# A nanobody against a thioredoxin family protein

A phenylalanine on a helix of the target, a thioredoxin family protein from Thermodesulfobacteriota, offers a greasy ring among charged and polar neighbours. The starting nanobody covers it with framework residues and its three binding loops, CDR1 to CDR3. All structures and binding effects here are computed, and none has been measured.

Target: MKIEVLGSGCKKCEELYENTKTALFELQKDIILEKISDVNYIAKMGVFMTPALVINGNVVSVGKSLSKDEIKTKILEYSKNE

Starting nanobody: QVQLVESGGGLVQAGGSLRLSCAASERLSSIDDMGWFRQAPGKEREFVAAIRWSDGTTDYADSVKGRFTISRDNNKNTISLQMNSLKPEDTAVYYCAARRLSPDPDYPNLKIHWGQGTQVTVSS

Backbone model:
Amino acid sequence: MKIEVLGSGCKKCEELYENTKTALFELQKDIILEKISDVNYIAKMGVFMTPALVINGNVVSVGKSLSKDEIKTKILEYSKNE
Amino acid sequence: QVQLVESGGGLVQAGGSLRLSCAASERLSSIDDMGWFRQAPGKEREFVAAIRWSDGTTDYADSVKGRFTISRDNNKNTISLQMNSLKPEDTAVYYCAARRLSPDPDYPNLKIHWGQGTQVTVSS
């Protein structure tokens, strides 16, 4: 499983990244979380508003900071598809 | 090598209280989260409580809300778990866990460091 947080340097971006780290910790996941700030990469993913949460290449949220419980739900949904 | 050392486990009557503590054997740098997990015989290890180091935000499993309280001491990289109104269902090995950032900023390693565990037994 690969998880990416698109965007950095904004309050919502930092909140999403921190909430994602906490969600992974509570789920006991030893996975690589990437924080992506490359605007060209973000645009190629079809994201026009940061932050965005990407799970296994799927954009699951854009333009908002999800709560850690919301992120846990998304991670578990995509873990079942592995 | 970094180790997390739990203390405070033991045997207690239902309705009683225990306080667990967890300390790193060496100073940890750049903690993201610390918390408590537990594993009862024949069950998967489950989340109990966590604290986010950056802002002190806490979270609890539904089964322990209102009975357990996690707290931290930032200066000592330690956490505690106050367990009140204990039930036989709380019987488990309790594990301290910590996550810290990798020293490689381009590829942060979010590996969880685990303690050895401390037994909590709640008799009816």

Numbering runs sequentially along each chain, without an antibody scheme. The ring is target F25. Each trial makes its swaps in the running best, initially the starting design, and is compared with it.

## Trial 1: D to G at position 32, D to S at position 33

The variant is a poorer predicted binder. In CDR1, D32 forms a salt bridge with target K21, though near the like-charged E18, and D33 rests against target F25. The smaller replacements may give up useful contact, but the variant has no reliable pose to confirm this.

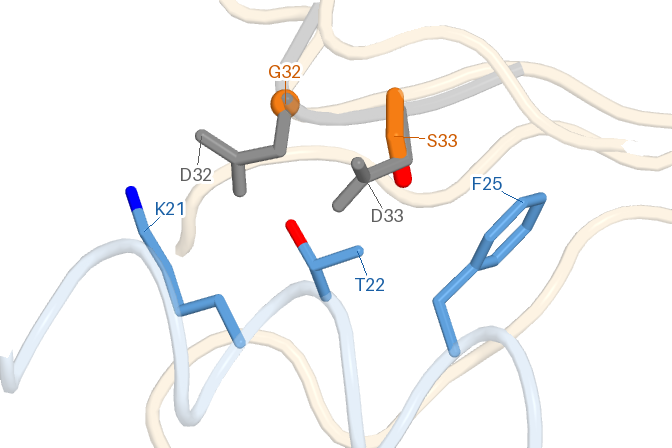
D to G at 32 and D to S at 33, overlaid on the earlier pose, with old side chains gray, new ones orange and target K21, T22 and F25 blue. The close-ups each come from a single predicted structure, whose polar contacts are dashed; the description keeps to bonds found in a majority of the models.

## Trial 2: A to G at position 50, Y to M at position 107

This pair comes out behind in the prediction. A50 in CDR2 touches target F25, while Y107 in CDR3 grazes target I32 and E34. Glycine removes a methyl group from beside the ring, a plausible cost, but the pose is uncertain and either swap could be responsible.

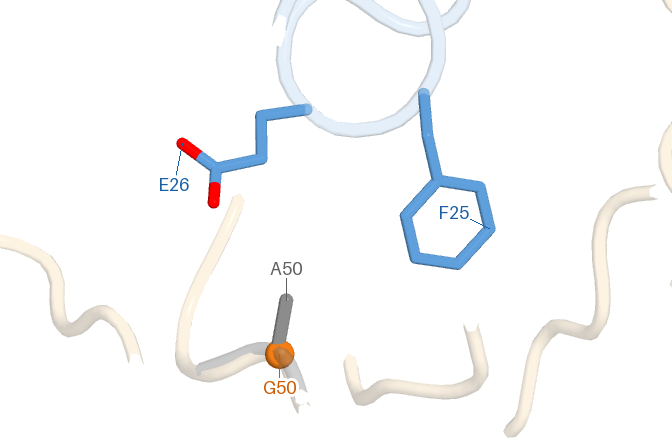
A to G at 50, overlaid on the earlier pose near target F25 and E26.

## Trial 3: D to E at position 32

The design is predicted to bind worse. Glutamate keeps the charge that pairs with target K21 but carries it one carbon farther out. No dependable pose emerges, so the contacts cannot explain why length matters in this setting.

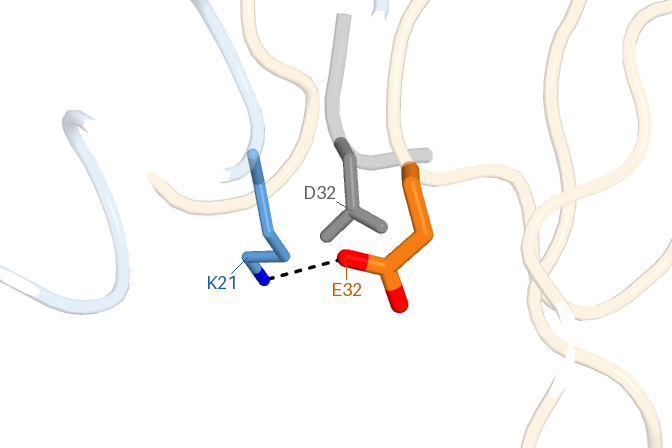
D to E at 32, beside target K21.

## Trial 4: D to E at position 32, R to V at position 99

The prediction puts this variant behind. R99 in CDR3 hydrogen-bonds to the backbone of target K21 and lies against F25. Valine's side chain cannot make that bond. However, the pose is unresolved, and E32 is already unfavorable alone.

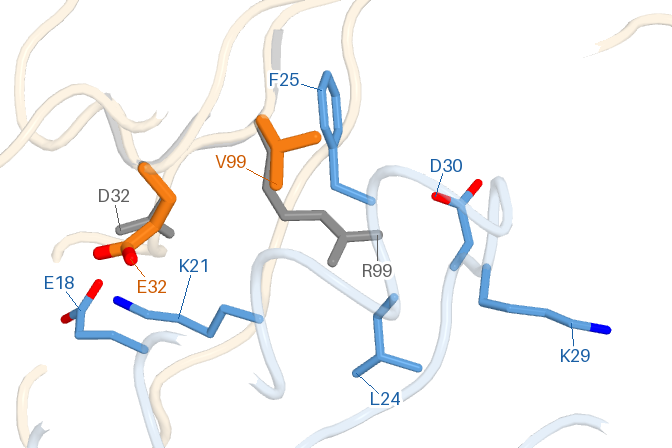
R to V at 99 and D to E at 32, overlaid on the earlier pose near target E18, K21 and F25.

## Trial 5: D to E at position 32, L to F at position 110

A poorer predicted binder results. L110 in CDR3 makes a hydrophobic contact with L33 on a target strand. Phenylalanine is also greasy, but broader and flat. With E32 present and no trustworthy pose, its own effect is unclear.

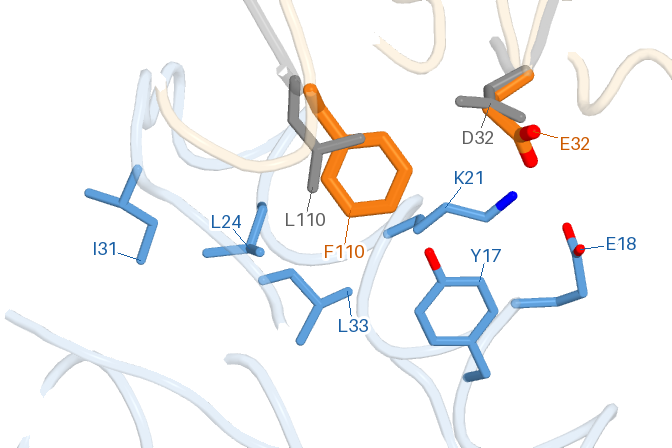
L to F at 110 and D to E at 32, overlaid on the earlier pose near target K21, L24 and L33.

## Trial 6: L to A at position 110

This single swap is predicted to bind worse. Alanine probably falls short of target L33, which leucine reaches. The variant cannot be placed with confidence, but the result suggests that leucine's side chain is useful.

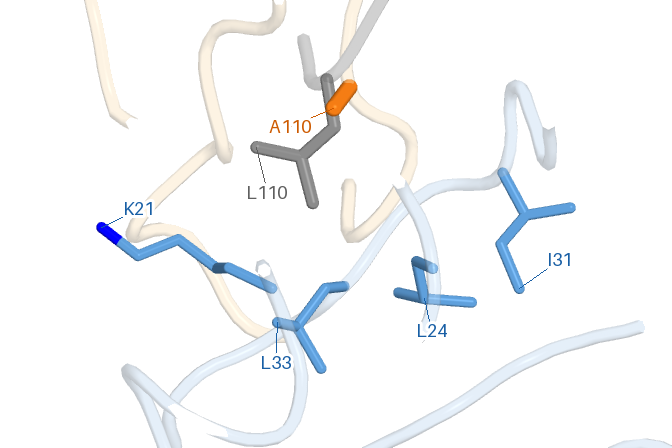
L to A at 110, overlaid on the earlier pose near target L24, I31 and L33.

## Trial 7: R to Y at position 99, K to Y at position 111

The two tyrosines come out behind in the prediction. A rigid ring may struggle to reproduce R99's hydrogen bond to the target K21 backbone. K111 in CDR3 only brushes target D30. No clear pose shows what either tyrosine does.

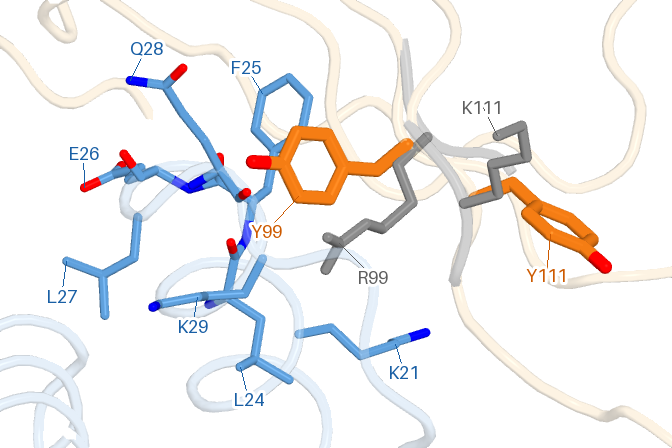
R to Y at 99 and K to Y at 111, overlaid on the earlier pose near target K21, F25 and Q28.

## Trial 8: D to E at position 59, K to R at position 111

The variant is a poorer predicted binder, although both charges are preserved. D59 in CDR2 touches target K68 and sits near the acidic E26, so a longer acid might meet more repulsion. That remains a guess, since the pose is unreliable and position 111, by target D30, also changes.

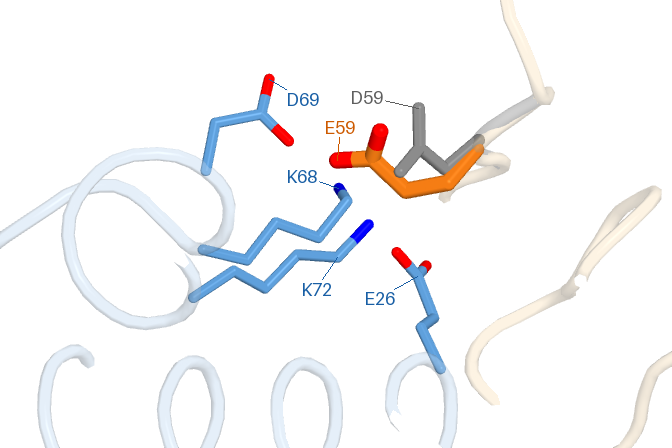
D to E at 59, overlaid on the earlier pose near target E26 and K68.

## Trial 9: D to S at position 32, R to W at position 99

This combination is predicted to bind worse. Serine cannot form D32's salt bridge with target K21, and tryptophan puts a bulky ring where R99 reaches that residue's backbone. Either could matter, and no convincing pose is found. The starting design remains the running best.

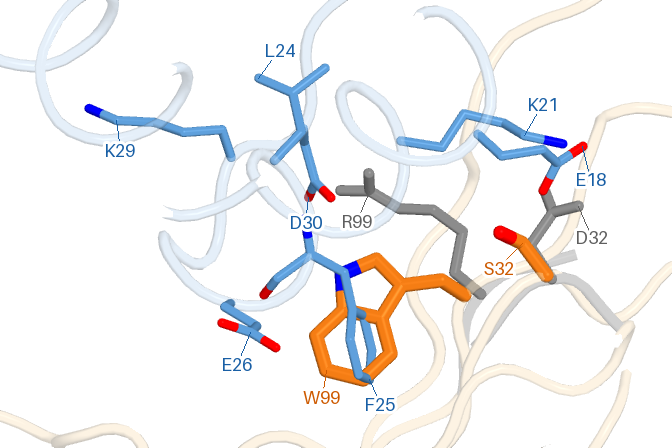
R to W at 99 and D to S at 32, overlaid on the earlier pose near target E18, K21 and F25.

## Trial 10: D to K at position 33, L to I at position 101

The pair comes out ahead in the prediction. K33 keeps the contact with target F25 and adds T22, while I101 in CDR3 skims target K21 as leucine did. Binder N109 now meets target I32. Binder D32 loses its close packing against K21 but keeps the salt bridge, and R52 loses contact with target E18 and N19.

Lysine's long carbon chain and positive tip plausibly suit a helix bearing both a ring and acids, though this trial cannot separate the swaps. Both enter the running best.

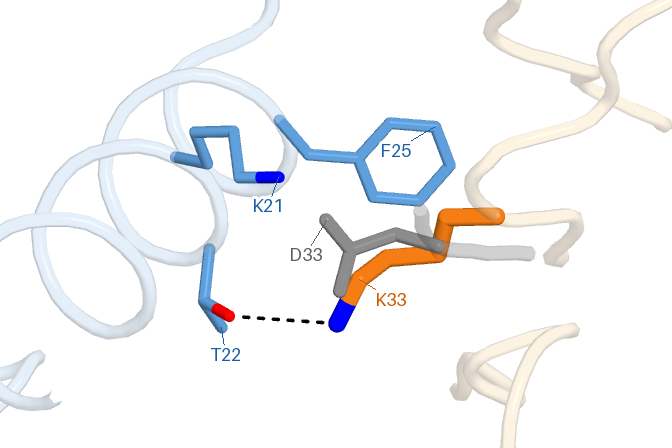
D to K at 33, beside target K21, T22 and F25.

## Trial 11: D to E at position 32, K to D at position 33

The variant is a far poorer predicted binder. It gives up the lysine lying against target T22 and F25 and brings two adjacent acids near target E18. Repulsion is a reasonable suspicion, but there is no credible pose to check.

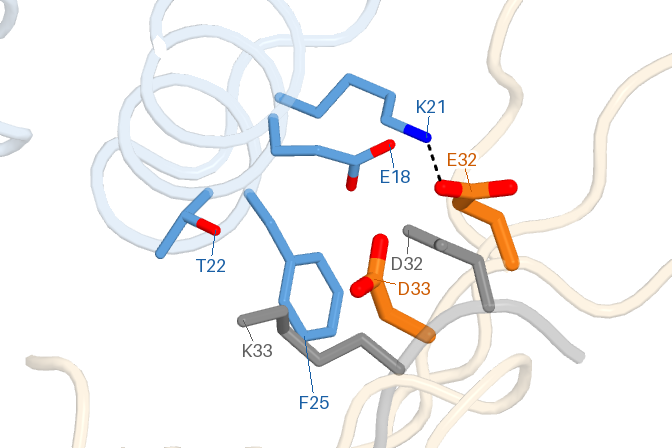
K to D at 33 and D to E at 32, near target E18, K21, T22 and F25.

## Trial 12: K to D at position 33, R to L at position 99

These swaps fall far behind in the prediction. Both remove long, positive side chains from beside target F25, and leucine cannot make R99's hydrogen bond to the target K21 backbone. The pose is uncertain, and the blame cannot be divided.

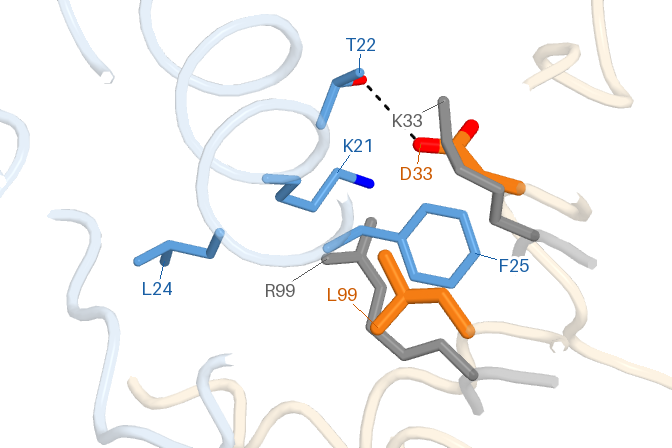
R to L at 99 and K to D at 33, near target K21, T22 and F25.

## Trial 13: K to V at position 33, L to W at position 110

The design is predicted to bind worse. V33 still touches target F25 but no longer T22, and W110 holds no lasting target contact where leucine met L33. Binder N109 leaves target I32, although D32 again rests against target K21. Valine may be too short, tryptophan too large, or both.

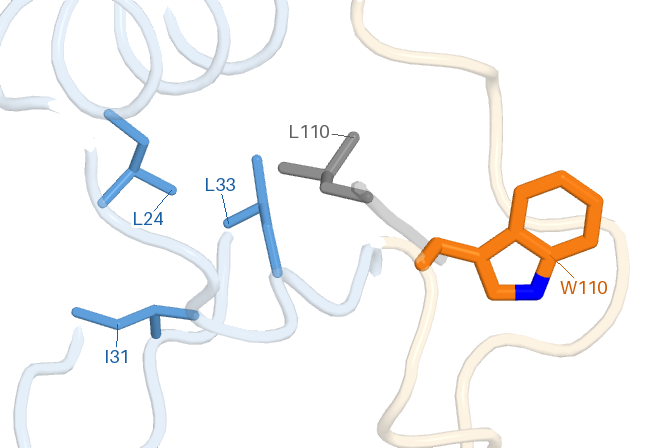
L to W at 110, near target L24, I31 and L33.

## Trial 14: A to V at position 97, N to L at position 109

The result is a far poorer predicted binder. In CDR3, A97 touches target F25 and N109 touches target I32. Greasier residues look suitable for such partners, yet the model finds no firm pose. Crowding or an altered loop shape is possible, but the contacts do not say.

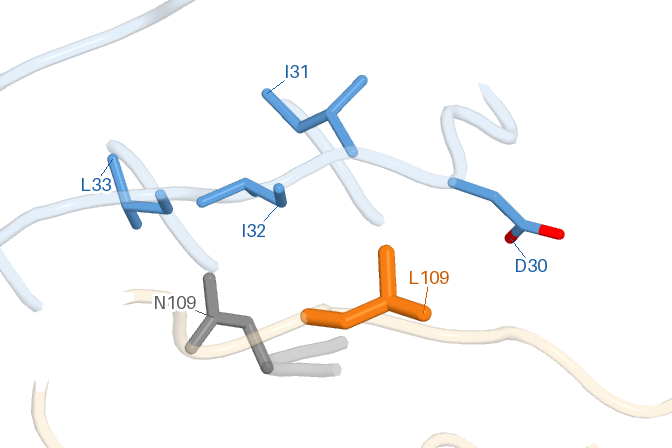
N to L at 109, beside target D30, I31, I32 and L33.

## Trial 15: D to E at position 32

The variant is predicted to bind far better and becomes the running best. Position 32 loses its salt bridge with target K21 and sits near the like-charged E18, while binder L110 gains contact with target L24. That extra hydrophobic contact may help, but hardly explains so large a gain.

The same swap is unfavorable in trial 3, before K33 and I101 arrive. Trial 11 differs from this design only in having aspartate at 33, so lysine is strongly preferred there alongside E32, perhaps because it offsets the nearby acids.

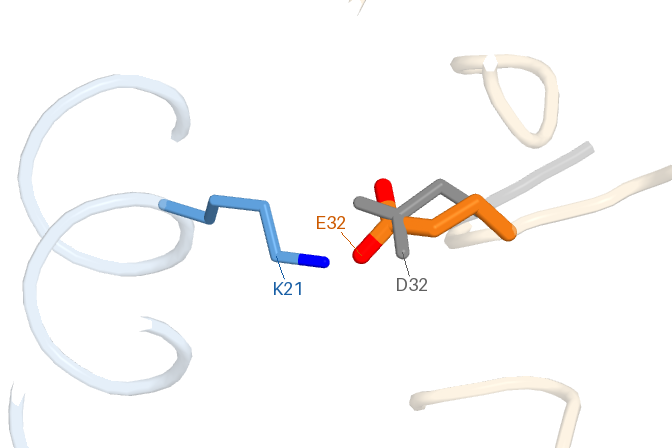
D to E at 32, beside target K21.

## Trial 16: L to F at position 110, I to L at position 112

This pair comes out far behind in the prediction. L112 in CDR3 retains isoleucine's contacts with target F25, Q28 and the D30 backbone. F110 keeps target K21 and L33 but loses L24.

Elsewhere, binder D106 loses its backbone hydrogen bond with target K35, P108 leaves target L33, and A97 leaves target F25. New contacts, from binder F47 to F25 and a salt bridge from R52 to target E18, do not compensate. The ring at 110 may lever CDR3 off the strand, though the swap at 112 could contribute.

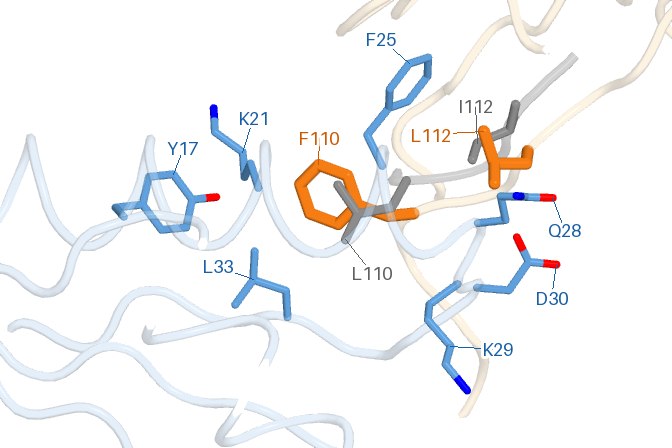
L to F at 110 and I to L at 112, near target K21, F25, D30 and L33.

## Trial 17: R to K at position 99, P to A at position 105

The variant is predicted to bind far worse. Lysine keeps the charge but lacks arginine's flat, hydrogen-bonding head for the contact with target K21 and F25. P105 in CDR3 hydrogen-bonds through its backbone to target Y17, and alanine may loosen that stretch. Without a settled pose, both explanations are tentative.

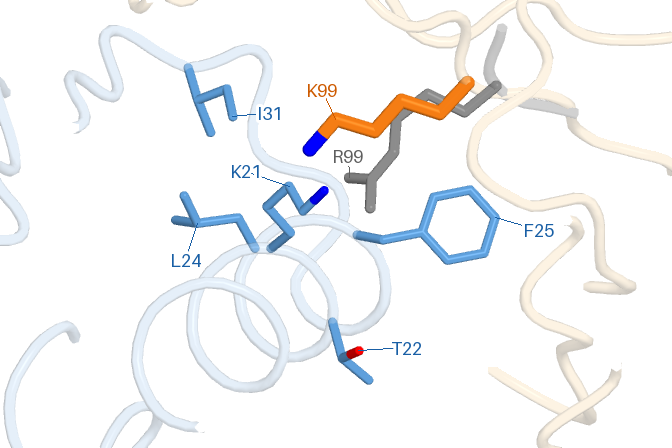
R to K at 99, near target K21, L24 and F25.

## Trial 18: A to M at position 50, P to S at position 108

This design is a better predicted binder, and both swaps are kept. M50 meets target F25 with a longer hydrophobic side chain, while binder A97 loses touch with the ring. P108 rested against target Y17 and L33, whereas S108 hydrogen-bonds to Y17 and pairs backbone to backbone with L33.

Serine has the backbone NH that proline lacks, which plausibly helps CDR3 pair with the strand. Binder K33 and R52 also gain salt bridges to target E18. Neither swap is tested alone, so the credit is shared.

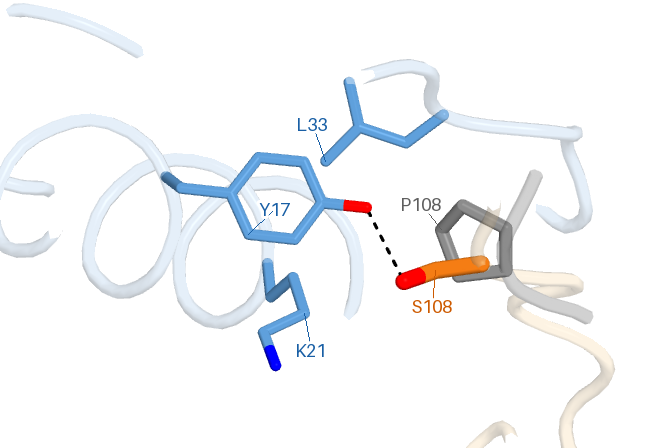
P to S at 108, beside target Y17, K21 and L33.

## The final design

The design from trial 18 is the best overall, carrying E32, K33, M50, I101 and S108. It is predicted to bind far better than the start, with a confidently modelled interface.

Final nanobody: QVQLVESGGGLVQAGGSLRLSCAASERLSSIEKMGWFRQAPGKEREFVAMIRWSDGTTDYADSVKGRFTISRDNNKNTISLQMNSLKPEDTAVYYCAARRISPDPDYSNLKIHWGQGTQVTVSS

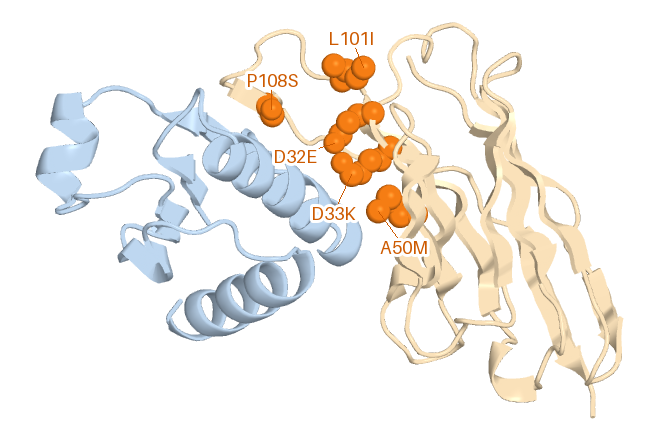
The final complex, with the target pale blue, the binder pale orange and side chains that differ from the start as orange spheres.

## What this target wants from a binder

The predictions favor surrounding target F25 with hydrophobic surface, supplied by binder F37, M50, I112 and the long stems of K33 and R99. Positive tips at binder 33 and 52 suit target E18, and glutamate at 32 is favored once K33 and I101 are present. Binder D59 and D106 pair with target K68 and K35. Framework residues R45, F47 and W114 cover target E26 and Q28, though their importance is untested.

Along the target strand, the predictions favor a CDR3 that makes backbone hydrogen bonds, with serine at 108 and leucine at 110 nestled against target L24, I31 and L33. They argue against aspartate at 33 and against shrinking 110 to alanine. Aromatic rings at 110 and replacements for R99 are also best avoided, though these appear only alongside other swaps.